# Editing a minibinder against a yeast SRPBCC domain protein

Target, an SRPBCC domain-containing protein from Saccharomycetales (possibly just one domain): MPLISETIEIDCDVQKVRKTFQNFINYSSWTAFIQTIEVTTPGKTQDTVSVGDELKVKVCLPKSKKESIFTPTVLENSESCFKWCGTLLSNYIFSGEHSFTFKQLENGSTEVIQSENFTGMLSSPIFMLIGEDTKEGFKLFNAALKQESEKKD

Starting binder, 82 residues: DDDDDDEEEAIEIFLEQLEFVEEAVEAEAKENMSKEEFKEFMESLLYDIRHHLKDKKLRELAIAYMEKVRDNVIKKLEEKEQ

In silico complex, binder last:
């Protein structure tokens, strides 16, 4: 039951961070690791995506440079959380639950936690194979989100 | 026309997923499994594919792919025991 988690404090309010995060169409200009997120449910957009909708997500692992595309399902889309779950073959074989949480801090900043929980028959071997590279990817994405969120409009 | 492109892309993504699964299975077998443990693991994996992967075309592709992976890895494990 491996868990990967990385936290960052971003020096702007949570509404700004959440808006920056949700603006998937602009990812190519600023992100690392998570290169694109596309909403693939017909009739849905980044502004209307909801629980049960489908995504196509492209990532690039920073150390290996391995690119992957997967098609997860949205589990949560609220002000405080964006979460999806992807499977390989079946939930019993492998599921990865990817979560971003956004918490408004009293000092005016935002705490972002990016995490992934692996389950299923392949959870241990997949963690062995990509776990450290994924953790570095989370750090890079979080840092890029900080830089982009803190830019003046 | 756009529907055909979408189906081809979905198949390509699935094949890349199978390659990734193969990599993970081989790494685990090499590091952490006896031959008998690997056989049991692969039987469980193939059983799940047969019963829970709904798309017939993808299911048949995955079964054929993973049966080859099973046989190749078993052969490697048998050579190691000698």
């Amino acid at each position: 039951m491996p868990l990967i988690s990385e936290t960052i404090e971003i020096d702007c309010d949570v509404q700004k961070v959440r808006k920056t995060f949700q603006n998937f169409i602009n990812y190519s200009s600023w992100t690392a690791f998570i290169q694109t997120i596309e909403v693939t449910t017909p009739g849905k957009t980044q502004d209307t995506v909801s629980v049960g909708d489908e995504l196509k997500v492209k990532v690039c692992l920073p150390k290996s440079k391995k690119e992957s595309i997967f098609t997860p399902t949205v589990l949560e889309n609220s002000e405080s959380c964006f979460k999806w779950c992807g499977t390989l073959l079946s939930n019993y074989i492998f599921s990865g639950e990817h979560s971003f949480t956004f918490k408004q801090l009293e000092n005016g900043s935002t705490e972002v936690i990016q995490s992934e929980n692996f389950t299923g028959m392949l959870s241990s071997p997949i963690f062995m194979l990509i776990g450290e590279d994924t953790k570095e990817g989370f750090k890079l994405f979080n840092a890029a989100l900080k830089q982009e969120s803190e830019k003046k409009d | 026309d756009d529907d055909d492109d979408d189906e081809e892309e979905a198949i390509e993504i699935f094949l890349e997923q199978l390659e990734f699964v193969e990599e993970a299975v081989e790494a685990e077998a090499k590091e952490n499994m006896s031959k008998e443990e690997f056989k049991e693991f692969m039987e469980s994996l193939l059983y799940d594919i047969r019963h829970h992967l709904k798309d017939k075309k993808l299911r048949e592709l995955a079964i054929a792919y993973m049966e080859k992976v099973r046989d190749n890895v078993i052969k490697k494990l048998e050579e190691k025991e000698q």

The site is mostly hydrophobic. The binder's first helix runs past the target's strand residues Ile69 and Leu88 to a helical patch of Pro125, Ile126, Met128, Leu129 and Ile130. Its second helix covers target loop residues Leu89, Ile93, Met121 and Leu122. Binder Glu9 and Glu23 form salt bridges with target Lys56 and Lys66, respectively.

All structures and binding effects here are computed, not measured. Each variant is made from the working design, the best so far, and compared with it.

## A24M/E28D/E31Q/I49F

From what the model says, these edits likely diminish binding greatly. No reliable complex emerges, so only the old contacts are known. Binder Ala24 sits against target Pro125 and Ile126, and binder Ile49 against target Leu89 and Ile93. Larger side chains may crowd either spot.

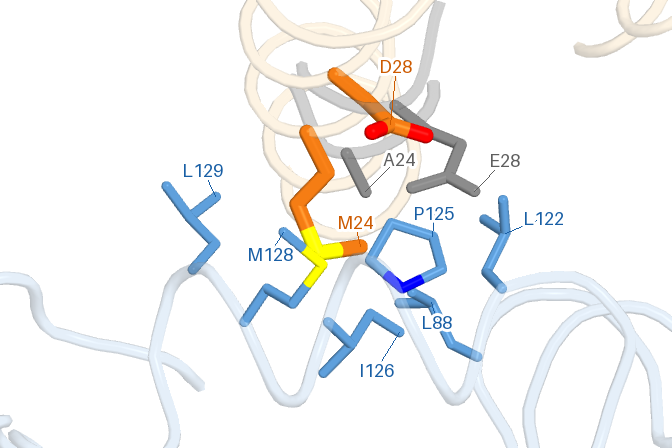
A24M and E28D near target Pro125, Ile126 and Met128, with old side chains gray, new ones orange and target residues blue. In every panel, a dashed line is a polar contact in that particular model; the text follows the consensus of the predictions, so the two can differ.

## L18F/F20M/V25Y/E28D

The predicted call is much worse, with no dependable placement. The binder gives up the Phe20 ring, which spans target Leu88, Ile126, Leu129 and Ile130, and adds rings at 18 and 25, where it only grazes the target. The effects cannot be separated.

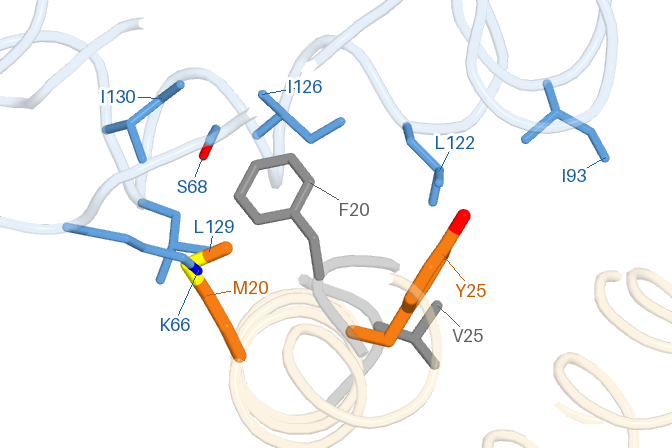
F20M and V25Y, overlaid on the working design's pose, near target Leu122, Ile126 and Leu129.

## E9P/E31D/F41L/I49Y

This variant is expected to associate far less readily, and its position is unresolved. Proline cannot keep binder Glu9's salt bridge and tends to disrupt helices. Tyr49 also brings a hydroxyl toward greasy target Leu89 and Ile93. Either could hurt.

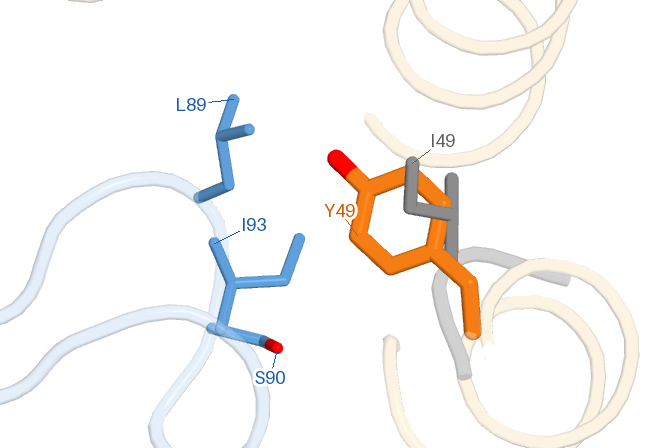
I49Y beside target Leu89, Ser90 and Ile93.

## V21H/E23L/V25M/A62H

The model suggests a large loss of binding and offers no trustworthy pose. Binder Val21 nestles among target Leu88, Leu89 and Leu122. A polar histidine seems ill suited to that spot, though it is not tested alone.

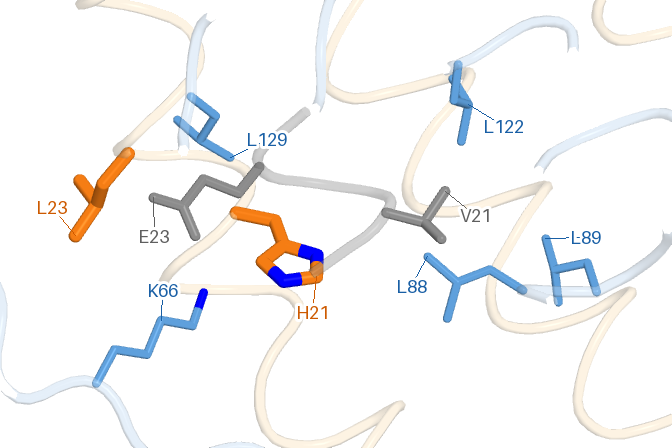
V21H and E23L, overlaid on the working design's pose, near target Lys66, Leu88 and Leu122.

## E9M/Q17N/E23G/E31V

The computed verdict is much worse, without a credible complex. The binder loses the acids behind both salt bridges and shortens Gln17, which lies against target Leu88. Glycine may also loosen the first helix.

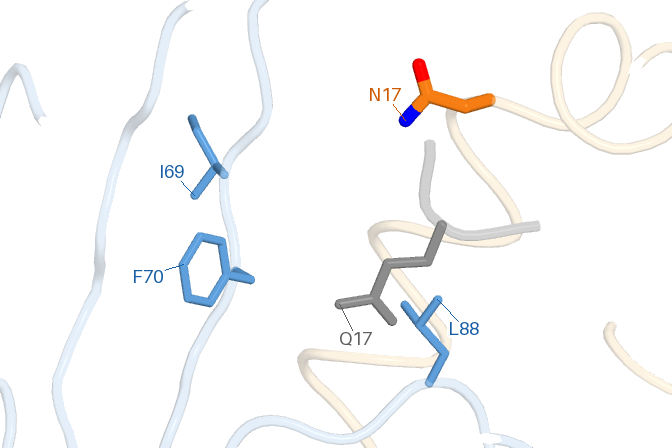
Q17N, overlaid on the working design's pose, near target Ile69, Phe70 and Leu88.

## V21L/F41M/I49F/L53M

Association is predicted to fall sharply, and the binder finds no clear placement. Every edit stays hydrophobic, so shape may be the problem. Binder Val21 and Ile49 both meet target Leu89, while binder Phe41 covers target Met121 and Leu122.

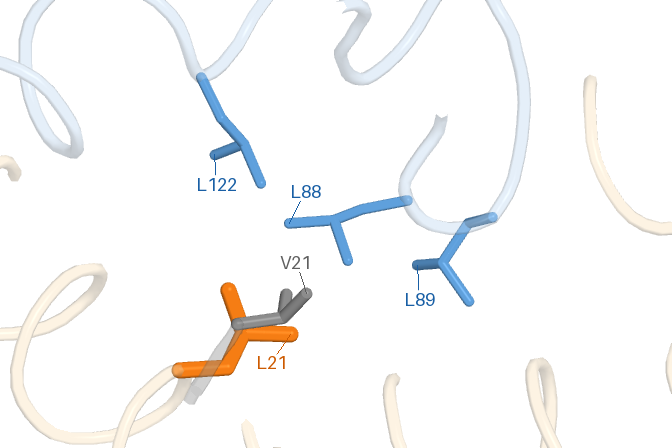
V21L, overlaid on the working design's pose, among target Leu88, Leu89 and Leu122.

## V21K/D48M

According to the model, this pair likely weakens binding severely, leaving no reliable pose. Burying binder Lys21's charge among three target leucines is the obvious suspect. Replacing binder Asp48, beside target Ile93, could contribute too.

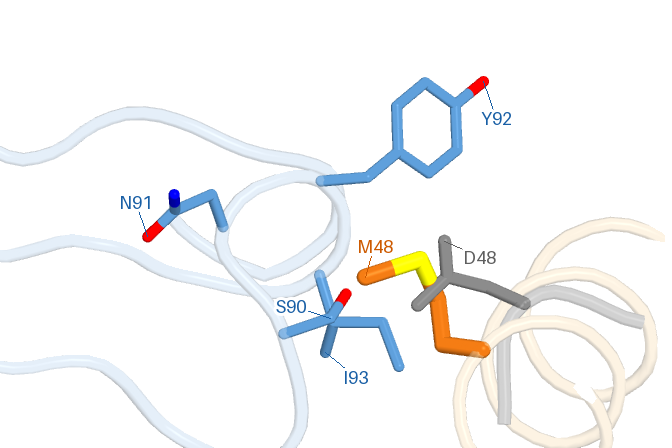
D48M, overlaid on the working design's pose, near target Ser90, Tyr92 and Ile93.

## F20M/A24M

The prediction is much worse, with contacts to inspect this time. Binder Met20 keeps only target Leu88, losing Ile126, Leu129 and Ile130. Binder Met24 trades target Pro125 for Leu88 and Leu122 while keeping Ile126, and binder Glu31 leaves target Met128. Together, the methionines appear to loosen the hold on the target's helical patch.

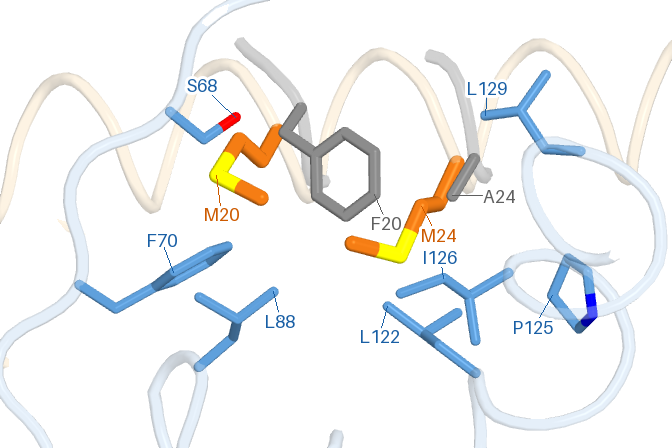
F20M and A24M near target Leu88, Leu122, Ile126 and Leu129.

## F14V/Q17L/E28W/F41R

This variant should associate far less readily, by the model's estimate, and cannot be placed with confidence. The binder loses two rings: Phe14 on target Leu89, and Phe41 on target Met121 and Leu122. Valine has less reach and arginine adds charge, plausibly spoiling both contacts.

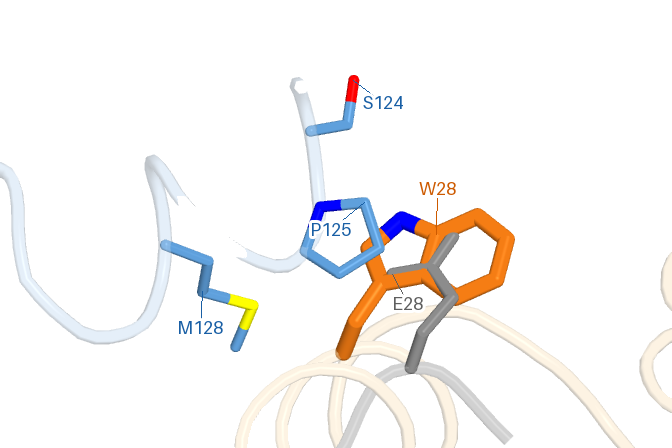
E28W near target Ser124, Pro125 and Met128.

## V21M/E23W/E28W/L53Y

The model indicates that these edits likely leave binding about unchanged. Binder Met21 keeps all three target leucines, perhaps because it is flexible and nonpolar. Binder Trp23 replaces the salt bridge with packing on target Lys66, Trp28 spreads from target Pro125 to Ser124 and Met128, and Tyr53 settles on target Leu89. Binder Phe20 loses target Leu129. The added contacts bring no net benefit, and the starting binder remains the working design.

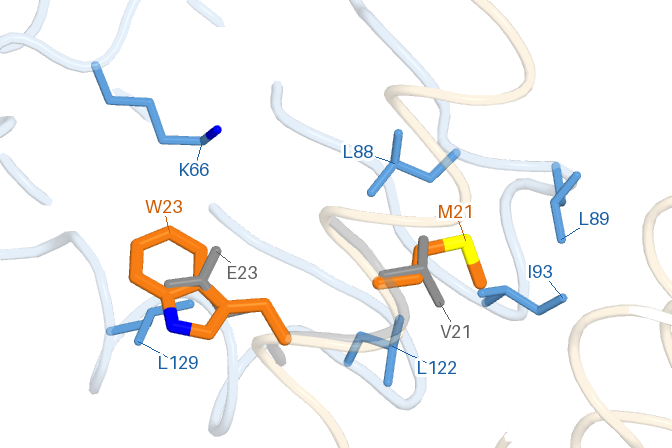
V21M and E23W near target Lys66, Leu88, Leu122 and Leu129.

## E23K/K35Y

The predicted call is better, and both edits carry forward. Binder Lys23 gives up the salt bridge to target Lys66 and only brushes Leu129, while binder position 35 has no steady contact before or after. Elsewhere, binder Ala24 and Val25 gain packing on target Leu122, and Phe20 loses target Leu129. The helix may seat better, but the edited residues' own contacts don't explain the gain.

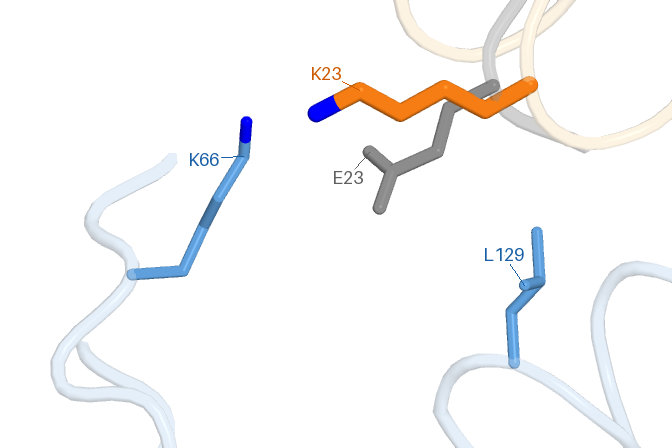
E23K beside target Lys66 and Leu129.

## F20T/A24M/F41I/D48G

Far weaker association is expected, with no convincing pose. The binder loses both the Phe20 and Phe41 rings, along with Asp48, which in the working design hydrogen-bonds to target Ser90. Met24 features in another large drop, though never alone.

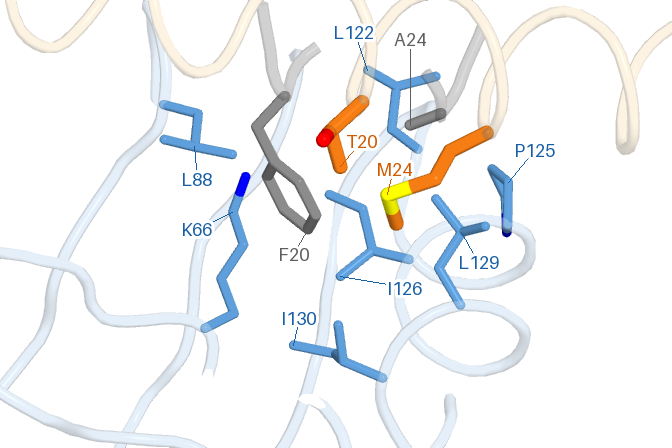
A24M and F20T, overlaid on the working design's pose, near target Leu88, Pro125 and Ile126.

## L45M/H52I

Going by the model, this pair likely cuts binding sharply, and no dependable complex forms. Binder Leu45 rests on target Ile93, and binder His52 on target Tyr92. Isoleucine cannot mimic histidine's flat ring, which may matter, but the methionine could equally be responsible.

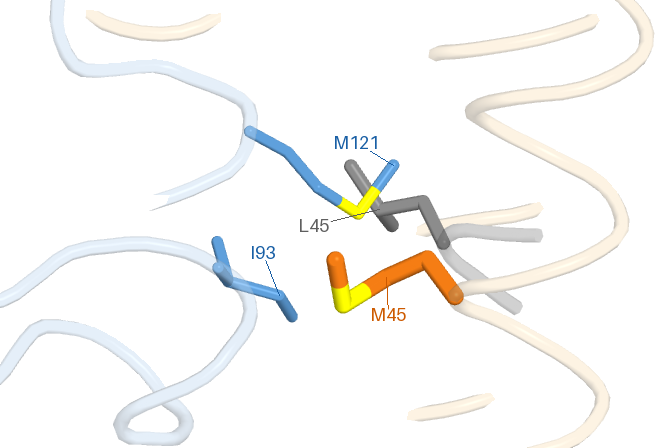
L45M, overlaid on the working design's pose, near target Ile93 and Met121.

## A27Y/E28A/L45I/D48S

The computed call is better, and all four edits join the working design. Binder Ala27 reached only target Leu129, whereas Tyr27 also covers Pro125 and Met128. Binder Ala28 keeps target Pro125, though Ala24 loses it. On the second helix, Ile45 shifts from target Ile93 to Met121, and Ser48 keeps the hydrogen bond to target Ser90 and contact with Ile93 while releasing Tyr92. Wider coverage and two fewer charges beside a hydrophobic surface could both help; no edit is isolated.

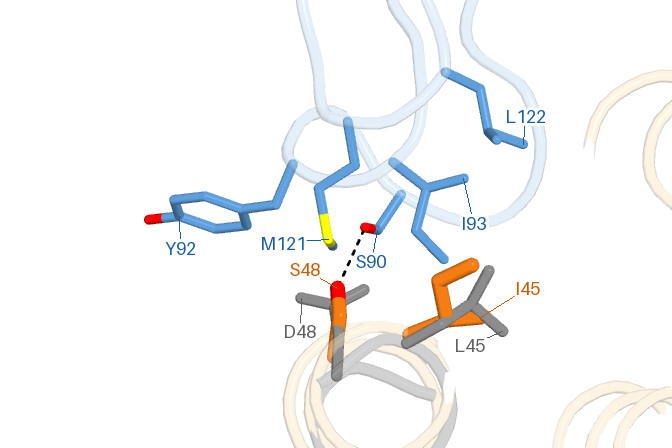
D48S and L45I near target Ser90, Ile93 and Met121.

## I13V/L18I/F41Y/I45L

This variant is modelled to associate much less readily. Binder Val13 nearly loses target Ile69, and Ile18 loses target Leu89. Binder Tyr41 hydrogen-bonds to the backbone of target Met121 but no longer packs on Leu122, while the restored Leu45 regains target Ile93. The lost packing seems to outweigh these additions.

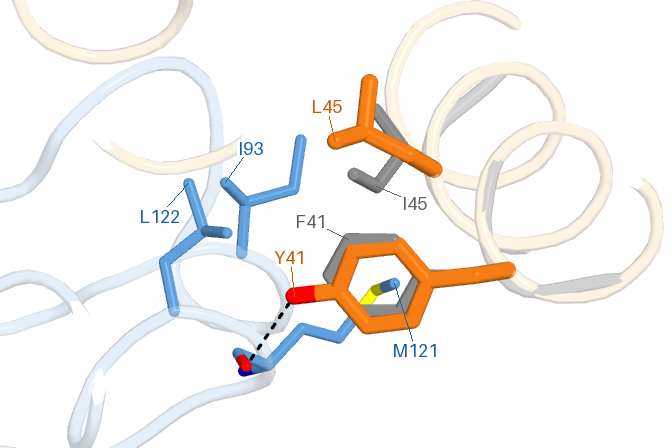
F41Y and I45L near target Ile93, Met121 and Leu122.

## D5E/E16G/F20M/A28L

From what the model says, these edits likely have little effect on binding, so none is kept. Binder positions 5 and 16 make no steady contact either way, and Leu28 stays on target Pro125. Binder Met20 loses target Ile130 but holds Leu88 and Ile126. Possibly compensating, binder Gln17 gains a hydrogen bond to the backbone of target Leu89, and binder Ala24 and Ile45 pick up target Pro125 and Leu122, respectively. Met20 is therefore tolerable in this setting, with the small Ala24 beside it.

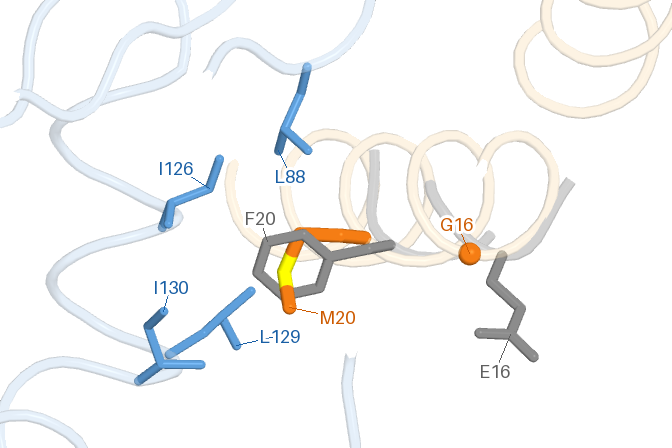
F20M and E16G, with target Leu88, Ile126, Leu129 and Ile130.

## I13W/V21F/S48T/H52M

The predicted verdict is much worse, with no reliable placement. Large rings replace binder Ile13, on target Ile69, and binder Val21, among the target leucines, so crowding is plausible. The binder also loses the His52 ring against target Tyr92.

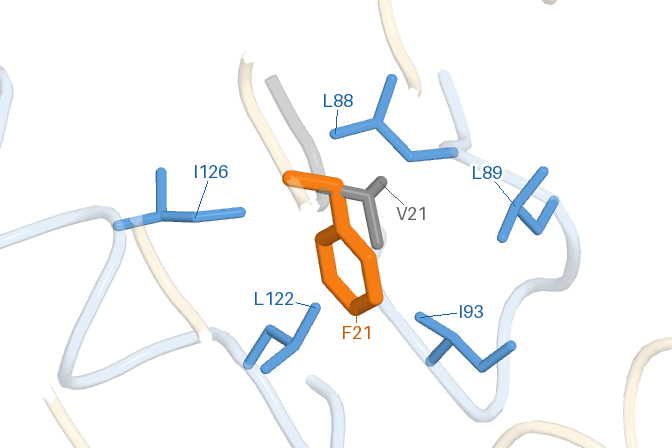
V21F, overlaid on the working design's pose, near target Leu88, Leu89 and Leu122.

## K23I/V25Y

The model expects far poorer association, and the binder shifts position. Neither new residue holds a steady contact, although binder Val25 had packed on target Leu122. Binder Ala24 also loses that leucine, and Ile49 loses target Ile93. Tyrosine may be too bulky at 25, consistent with the earlier variant containing it.

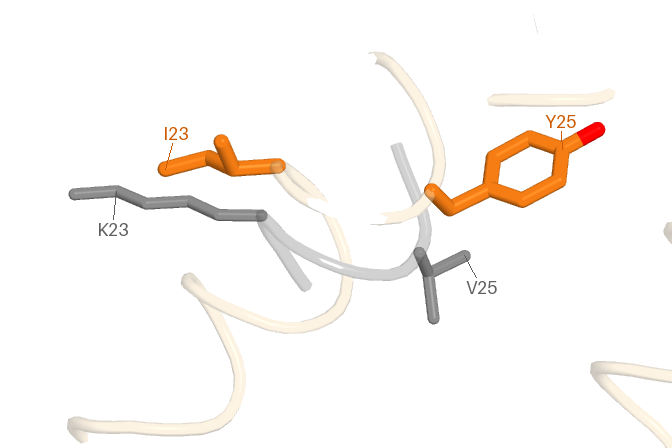
V25Y and K23I, with the old binder laid onto the new pose and no target residue close enough to draw.

## Q17E/S44R

By the model's account, binding likely stays about the same, and neither edit is kept. Binder Glu17 packs on target Leu88 as the similarly shaped glutamine did. Binder Arg44 packs on target Met121, which serine only grazed, without a clear payoff.

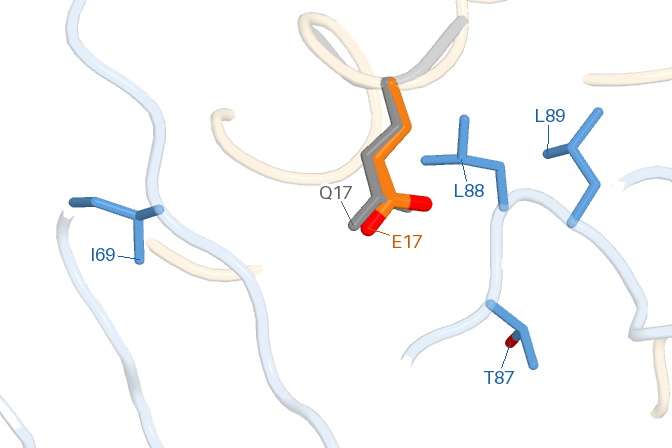
Q17E near target Ile69, Thr87, Leu88 and Leu89.

## What this target wants from a binder

The best design carries E23K/K35Y/A27Y/E28A/L45I/D48S. It is predicted to bind far better than the start, with a confidently modelled interface.

Its sequence: DDDDDDEEEAIEIFLEQLEFVEKAVEYAAKENMSYEEFKEFMESILYSIRHHLKDKKLRELAIAYMEKVRDNVIKKLEEKEQ

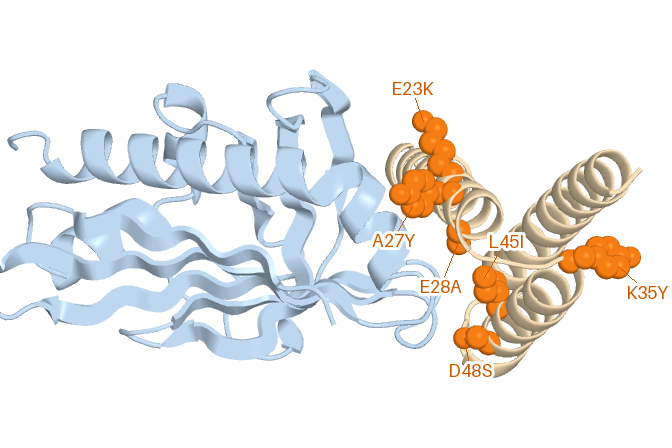
The whole final complex, with the target pale blue, the binder pale orange and side chains differing from the start as orange spheres.

The predictions favor closely fitted hydrophobic packing, though grouped edits make each position's preference an inference. On the binder's first helix, Phe20 covers target Leu88, Ile126 and Ile130, and Val21 fits among the target leucines; methionine is tolerated at either in some combinations. Small Ala24 and Val25 suit target Leu122, and Tyr27 covers the helical patch. Binder Ile13 holds target Ile69, Phe14 and Leu18 hold target Leu89, and Glu9 retains its salt bridge to target Lys56.

On the second helix, the favored set is Phe41 and Ile45 over target Met121, Ile49 against target Leu89 and Ile93, a small hydrogen-bonding Ser48 for target Ser90, and the His52 ring on target Tyr92.

The predictions argue against charge or rings at binder position 21, bulk at 24, aromatics at 25 and 49, and replacing Phe41. Binder position 28 accepts varied sizes, and the salt bridge to target Lys66 appears dispensable. Extra contacts alone are no reason to expect tighter binding, especially if they cost existing hydrophobic packing.